The site on this target, a MobA-like NTP transferase domain-containing protein from an unclassified Pantoea, poses a mixed chemical problem. Its strands offer backbone groups that need hydrogen-bond partners, its helices present largely nonpolar side chains, and charged residues dot the rim. The binder is a 74-residue miniprotein. All structures and mutation effects described here are computed, not measured.

Target: MKIAIVMMAAGFSRRFHQQSGEHKLLAQLNGKPLLQHTLQQATASGLDLFVVTRPDQTAIRALIAPATAVLCDSHGLGDSIAAGVAASSGYDGWLIALGDMPFITTDSYQAVSAALADAAD

Starting binder: MRYRFLFIEVDDEDNVSYFSEVVVETEDLKEEIEEQVEEWLKFLKKAEEFEDIDEGDEYNLLLAIAKVPDEDEQ

Predicted complex (target, then binder):
Amino acid sequence: MKIAIVMMAAGFSRRFHQQSGEHKLLAQLNGKPLLQHTLQQATASGLDLFVVTRPDQTAIRALIAPATAVLCDSHGLGDSIAAGVAASSGYDGWLIALGDMPFITTDSYQAVSAALADAAD
Amino acid sequence: MRYRFLFIEVDDEDNVSYFSEVVVETEDLKEEIEEQVEEWLKFLKKAEEFEDIDEGDEYNLLLAIAKVPDEDEQ
Repeated sequence: MKIAIVMMAAGFSRRFHQQSGEHKLLAQLNGKPLLQHTLQQATASGLDLFVVTRPDQTAIRALIAPATAVLCDSHGLGDSIAAGVAASSGYDGWLIALGDMPFITTDSYQAVSAALADAAD
Repeated sequence: MRYRFLFIEVDDEDNVSYFSEVVVETEDLKEEIEEQVEEWLKFLKKAEEFEDIDEGDEYNLLLAIAKVPDEDEQ
């Protein structure tokens, strides 16, 4: 089973932006953007990584490399996920992750991947 | 084509558990994703209403999707 991670980074971050003047995913945690922490854990899993973001989010797009950017003018989480899966149609399975959840570890991504493979009877 | 949707929780000790599993047959995966994500969003929205999705709890929610081979017996 060929499995990819599809990471969601296309949200508007409206509430956080109103309070701080910046996008939540770019806010720093221990000296690095929040999204960068999430990307590091996912990338270390060895699974191919597709990151769904908006075309106008140039700072977010700069953080994504070397993962594949999927550009989507999203109106909701559902169409963002669908765009990410469509961009990775050569895969047999997809782990859908949120870009603002840096606490999911590399081991957790690997464990979920193994559980998904075992669920195929 | 049949697809398996797994709704997954990962705790701060990397224990993986799933609390829902749905197997669906569809010819339009995009439409099915949008339907299943609406269920997932209801759960996520309740979590977000506590503004402080507590960093100390570190509960994380994932959605997993897989193709189901046709030769599997149910």

In the starting model, the binder's third strand pairs with the target backbone at Asp92, Trp94 and Ile96. Its helix lies along the target's Leu77 to Val85, and its first two strands cover the target's Thr105 to Ala119. Each variant is compared with its parent, the best design up to that point.

The first variant combines Y3R, E51I and A66V. In the parent, Tyr3 has no steady contact, Glu51 grazes the target's Arg15, and Ala66 rests against the target's Met1 and Leu116. Should these mutations be adopted, the target is predicted to be held about equally tightly, so the parent stays. Arg3 brushes the target's Trp94, Ile51 is out of contact, and Val66 keeps alanine's partners. The new side chains appear to find little that the old ones miss.

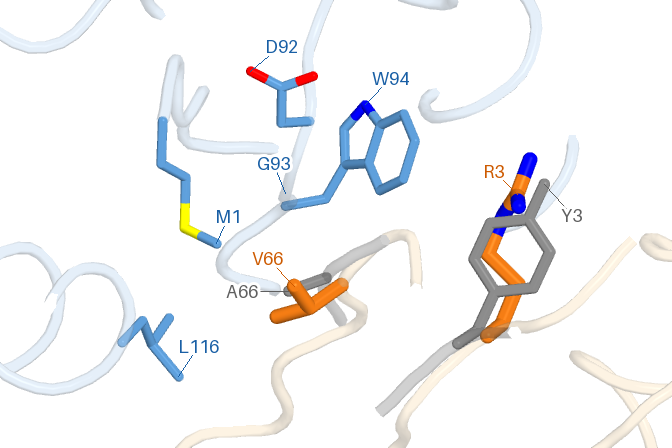
A66V and Y3R near the target's Met1, Trp94 and Leu116, with old side chains gray, new ones orange and target residues blue. Only one of the repeated predictions is pictured each time, with dashes for its possible hydrogen bonds; the description keeps to bonds found in a majority of the models.

L41E changes a helix residue that touches the target's Leu77. The predicted hold on the target is tighter, and this variant becomes the parent. Glu41 still touches Leu77 and gains no polar partner, so the contacts do not explain the gain. The position may be exposed enough for glutamate's methylenes to serve while its charge stays in water.

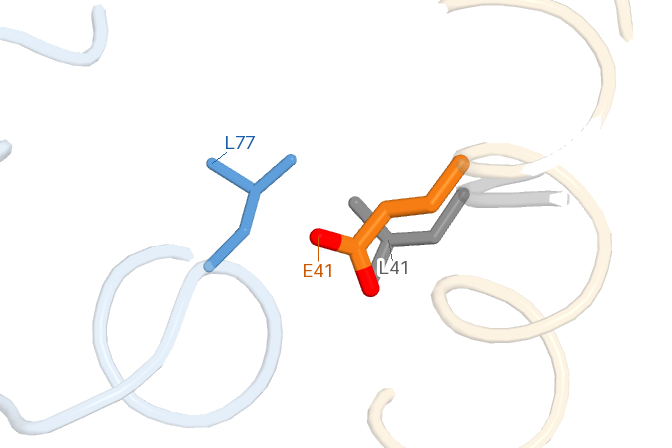
L41E beside the target's Leu77.

D14L, I33M and W40M come together. On the target, Asp14 hydrogen-bonds to Thr105 and Ser108, Ile33 meets Ile81, Ala82 and Val85, and Trp40 spans Leu77, Ile81, Ile96 and Leu98. This variant is likely to bind far less avidly than the parent and is dropped. Leu14 lies against the target's Asp107 and Ser108 without hydrogen bonds, Met33 keeps only Ile81, and Met40 has no steady contact. Both polar and nonpolar losses could contribute.

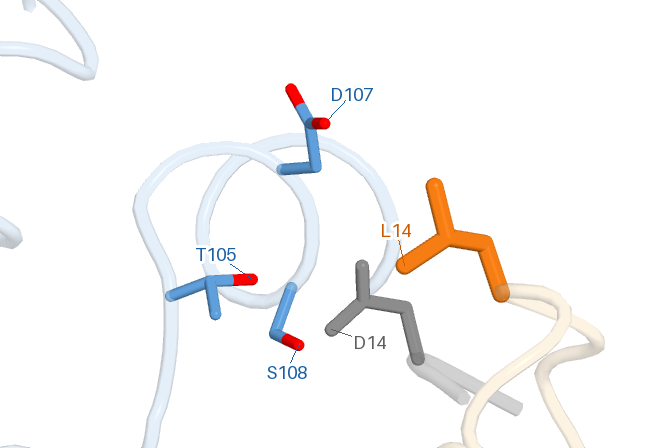
D14L with the target's Thr105, Asp107 and Ser108.

V37Y, L62V and A66S alter the helix and third strand. Val37 touches the target's Leu77, Gly78 and Ile81, Leu62 its Ala97 and Ile104, and Ala66 its Met1 and Leu116. The computed effect on binding is unfavorable, and the parent stays. Tyr37 loses Gly78, Val62 reaches only the target's Val112, and Ser66 keeps the same neighbors. The binder's Trp40 also loses most of its contacts, perhaps because the bulky tyrosine one turn away displaces it.

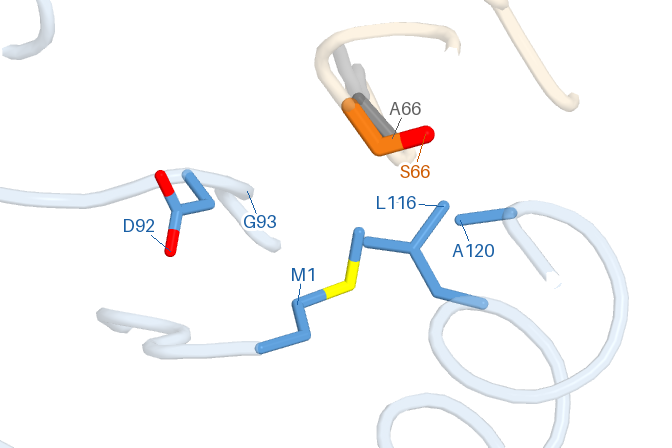
A66S among the target's Met1, Asp92, Gly93, Leu116 and Ala120.

V37A, L62I and A66K replace those same parent residues. Predicted binding improves, and all three are carried forward. Ala37 only skims its old partners, while Ile62 meets the target's Leu95, Ile104, Tyr109 and Val112. Lys66 retains Met1 and Leu116, hydrogen-bonds to the backbone of the target's Leu116 and Ala119, and forms a salt bridge with its Asp121. Lysine plausibly suits the free carbonyls at a helix end, and isoleucine a nonpolar strand position, but neither is tested alone.

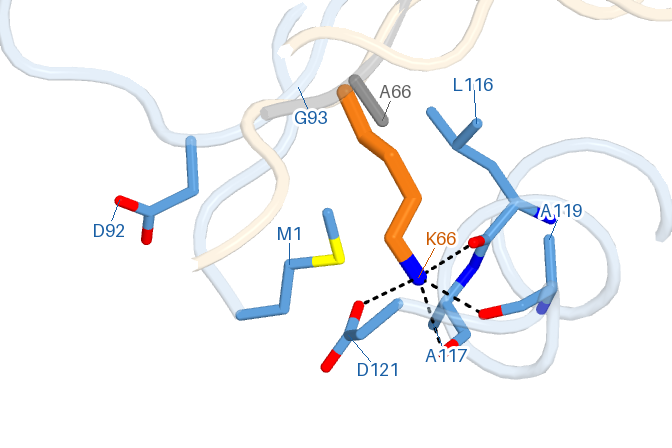
A66K with the target's Met1, Leu116, Ala117, Ala119 and Asp121.

L44R replaces a helix leucine that leans on the target's Leu98. With this mutation, the target is expected to be held more weakly, so leucine stays. Arg44 still reaches Leu98, but the binder's Leu6 loses the target's Leu116. A charge with no partner is probably a poor substitute for leucine on this nonpolar patch.

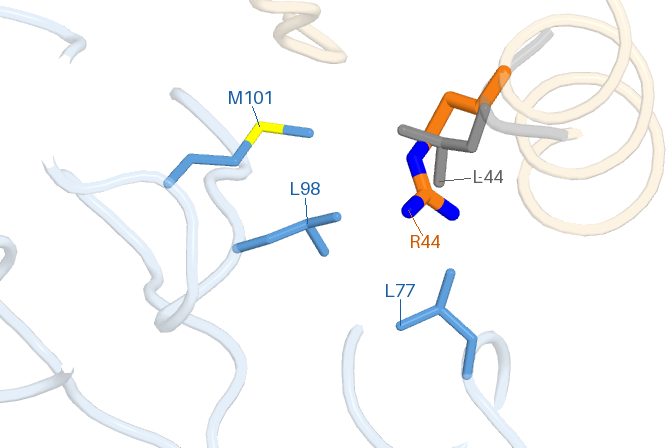
L44R near the target's Leu77, Leu98 and Met101.

Y18V, E34I and N60R follow. Tyr18 has no steady contact, Glu34 lies over the target's Gly78, and Asn60 touches its Ile104. The modelled hold is tighter, making this the new parent. Val18 remains out of contact and Ile34 covers Gly78. Arg60 lies along the target's Phe103 and Ile104 and hydrogen-bonds to the Phe103 backbone, while the binder's Val10 gains Ile104. Arginine's reach may help, as may removing an acid near the target's Asp79.

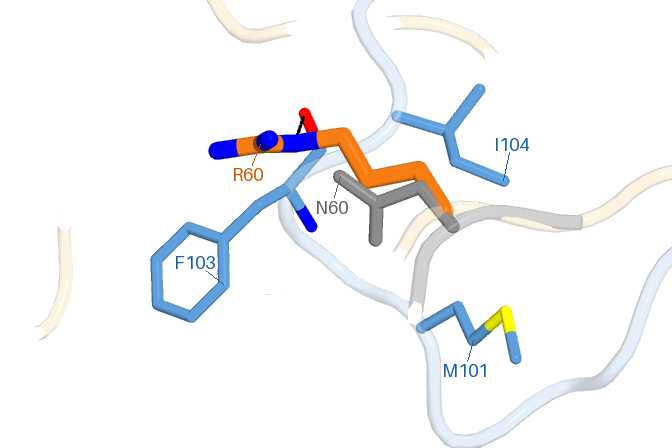
N60R with the target's Met101, Phe103 and Ile104.

R4L, W40H and R60N are next. Arg4 hydrogen-bonds to the backbone of the target's Ala120, Trp40 covers its leucine and isoleucine patch, and Arg60 engages its Phe103 and Ile104. The variant is likely to bind far less avidly than the parent and is set aside. Leu4 touches the target's Ala119, Asn60 touches its Met101 and Ile104, and neither makes a hydrogen bond. His40 has no steady contact. The lost backbone bonds and the smaller, more polar ring are all plausible costs.

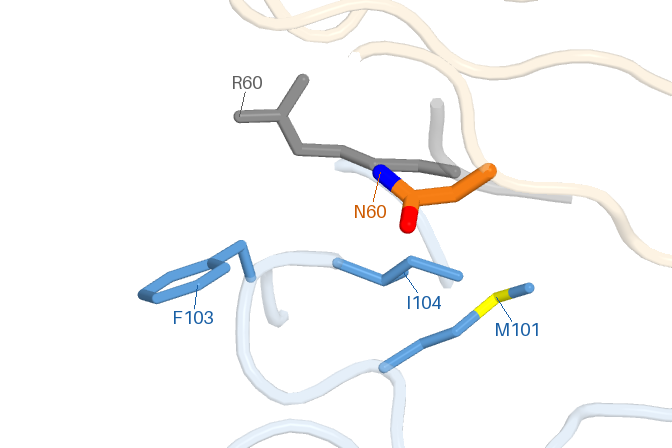
R60N with the target's Met101, Phe103 and Ile104.

L61K, I62M and L63K rewrite a stretch of the third strand. Leu61 grazes the target's Ile96, Met101 and Ile104, Ile62 sits among its Leu95, Ile104, Tyr109 and Val112, and Leu63 pairs with and rests on its Ile96. The predicted effect is strongly unfavorable, and none is kept. Lys61 remains marginal, Met62 trades Leu95 for the target's Ile96 and Ala97, and Lys63 preserves the pairing. With so much contact surviving, the cost may lie in burying charges in a nonpolar region.

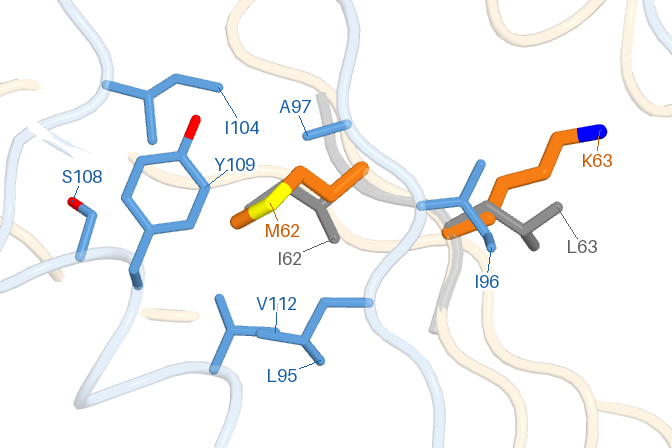
I62M and L63K with the target's Leu95, Ile96, Ala97, Ile104, Tyr109 and Val112.

E58P changes a loop residue that touches the target's Phe103. Predicted binding remains comparable, and the parent stays. Pro58 keeps that contact, suggesting that it does not depend on glutamate's charge.

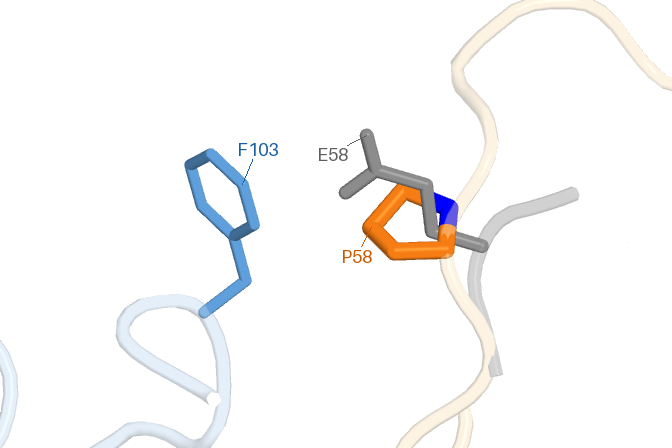
E58P beside the target's Phe103.

W40F, I65V and K66Q each shorten a side chain. Trp40 covers the target's Leu77, Ile81, Ile96 and Leu98, Ile65 touches its Trp94 and Ile96, and Lys66 engages its helix end and Asp121. If these are adopted, the target is predicted to be held more weakly, so they are dropped. Phe40 merely brushes Leu77, and Val65 keeps its strand pairing but loses Ile96. Gln66 still hydrogen-bonds to the target's Leu116 backbone but lacks the other hydrogen bonds and the salt bridge. Each replacement seems to do only part of the original job.

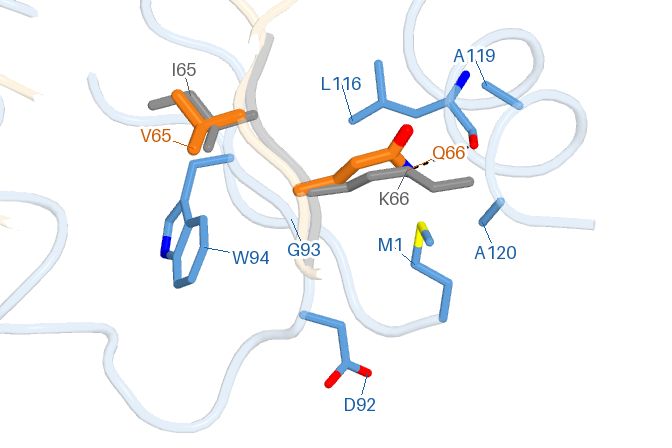
K66Q and I65V with the target's Met1, Trp94, Leu116 and Ala119.

D14R, I33W and I34L come as a set. Asp14 hydrogen-bonds to the target's Thr105 and Ser108 despite the like charge of its Asp107. Ile33 meets the target's Ile81, Ala82 and Val85, and Ile34 its Gly78. The computed hold is far looser, and the parent stays. Arg14 touches Asp107 without a salt bridge and loses the hydrogen bonds. Trp33 and Leu34 keep the old partners, though the binder's Trp40 loses Ile81. The charge reversal apparently buys nothing, and the added bulk may shift the helix.

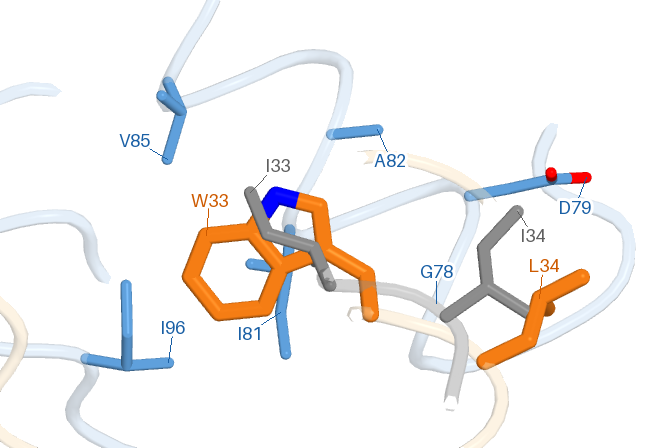
I33W and I34L against the target's Gly78, Ile81, Ala82 and Val85.

E48R reverses a helix charge that forms a salt bridge with the target's Arg15. This variant is likely to bind about as well as the parent, which is retained. Arg48 pairs with the target's Asp100 instead, so one salt bridge seems to stand in for the other.

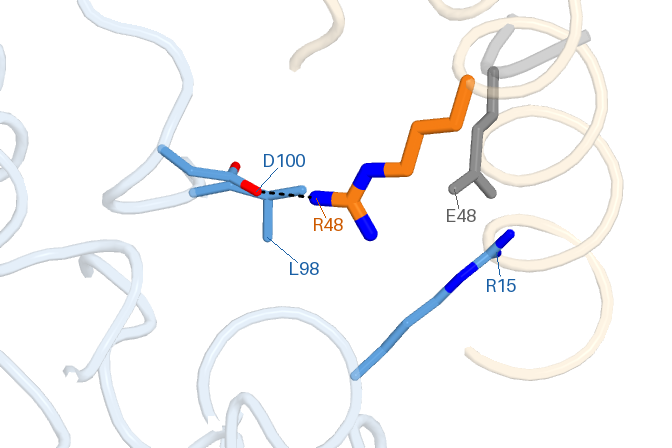
E48R with the target's Arg15, Leu98 and Asp100.

R4M, I34V and L44K affect residues that contact the target's Ala120, Gly78 and Leu98, respectively. The predicted effect is unfavorable, and they are not kept. Met4 lies along the target's Ala119 to Asp121 without arginine's hydrogen bond, Val34 keeps Gly78, and Lys44 scarcely reaches Leu98. The binder's Glu48 also loses its salt bridge. The result fits the inference from L44R that positive charge suits this patch poorly, although the other mutations may contribute.

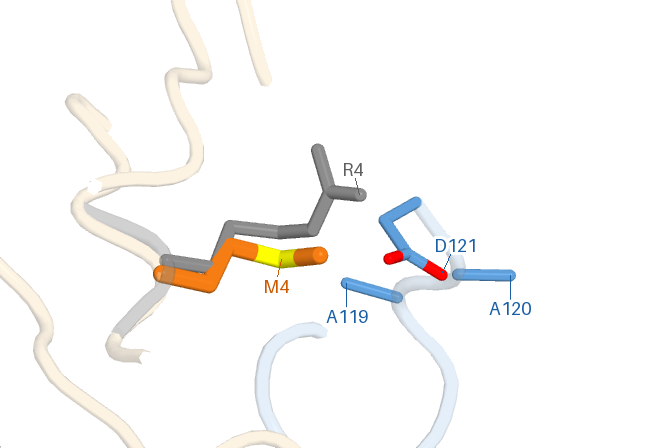
R4M beside the target's Ala119, Ala120 and Asp121.

L6H, E41F and I62P are made together. Leu6 touches the target's Leu116, Glu41 its Leu77, and Ile62 the cluster around its Ile104 and Val112. Modelled binding deteriorates sharply, and the parent stays. His6 and Phe41 keep the same partners, but Pro62 only grazes the target's Ile96 and Val112. Proline lacks a backbone NH and fits strands poorly, so it may disturb the pairing strand as well as vacating the cluster.

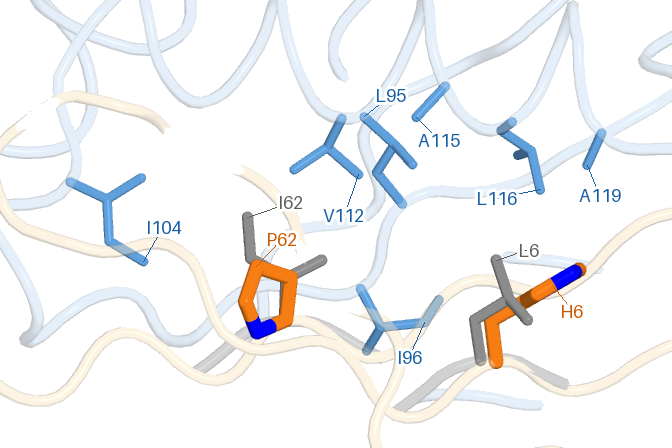
I62P and L6H with the target's Leu95, Ile96, Ile104, Val112 and Leu116.

D54N, Y59V and V68L all fall in loops. Asp54 has no steady contact, Tyr59 brushes the target's Met101, and Val68 touches its Asp121. With these mutations, the target is predicted to be held more tightly, and they are carried forward. The new residues have the same contacts as the old, while the binder's Lys67 loses the target's Tyr91 and Trp94. The contacts do not account for this gain.

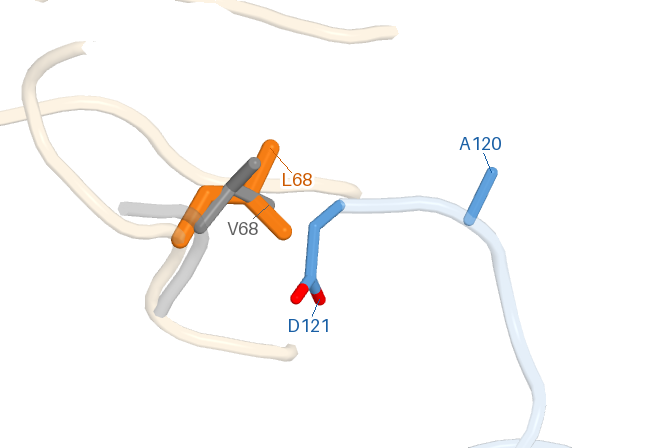
V68L beside the target's Ala120 and Asp121.

That variant is the best design overall, predicted to bind far better than the start and with a confidently modelled interface. It carries Y18V, E34I, V37A, L41E, D54N, Y59V, N60R, L62I, A66K and V68L.

Final binder: MRYRFLFIEVDDEDNVSVFSEVVVETEDLKEEIIEQAEEWEKFLKKAEEFEDINEGDEVRLILAIKKLPDEDEQ

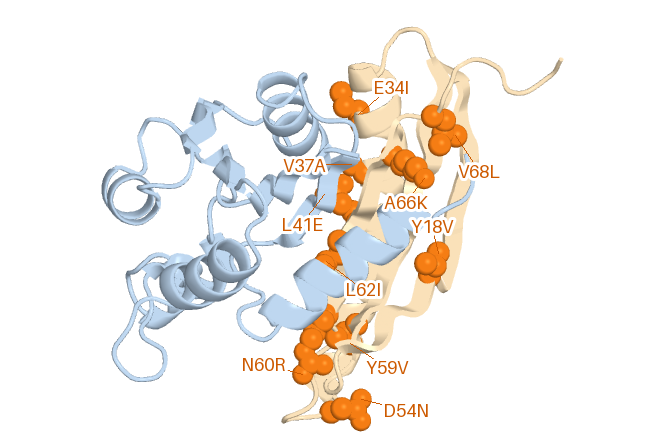
The final complex, with the target pale blue, the binder pale orange and side chains that differ from the start as orange spheres.

The predictions favor a binder that pairs a strand with the target's Asp92, Trp94 and Ile96 and covers the nonpolar surface on both sides. On the binder, that means isoleucine at 62 and 65, leucine at 6 and 63, and a helix presenting Ile33, Trp40 and Leu44, with a small residue at 37. Every replacement of Trp40 gives up most or all of its contacts. At the rim, the favored side chains make specific hydrogen bonds: Lys66 and Arg4 to the backbone of the target's C-terminal stretch, Arg60 to the backbone of its Phe103, and Asp14 to its Thr105 and Ser108. Glutamate is preferred to leucine at 41, while 48 tolerates either charge and 58 accepts proline.

The predictions discourage positive charge at 44, lysines at 61 and 63, proline at 62, bulky aromatics at 33 or 37, and smaller residues at 40. Only the preferences at 41, 44, 48 and 58 rest on single mutations, and the others are inferred from variants with several changes.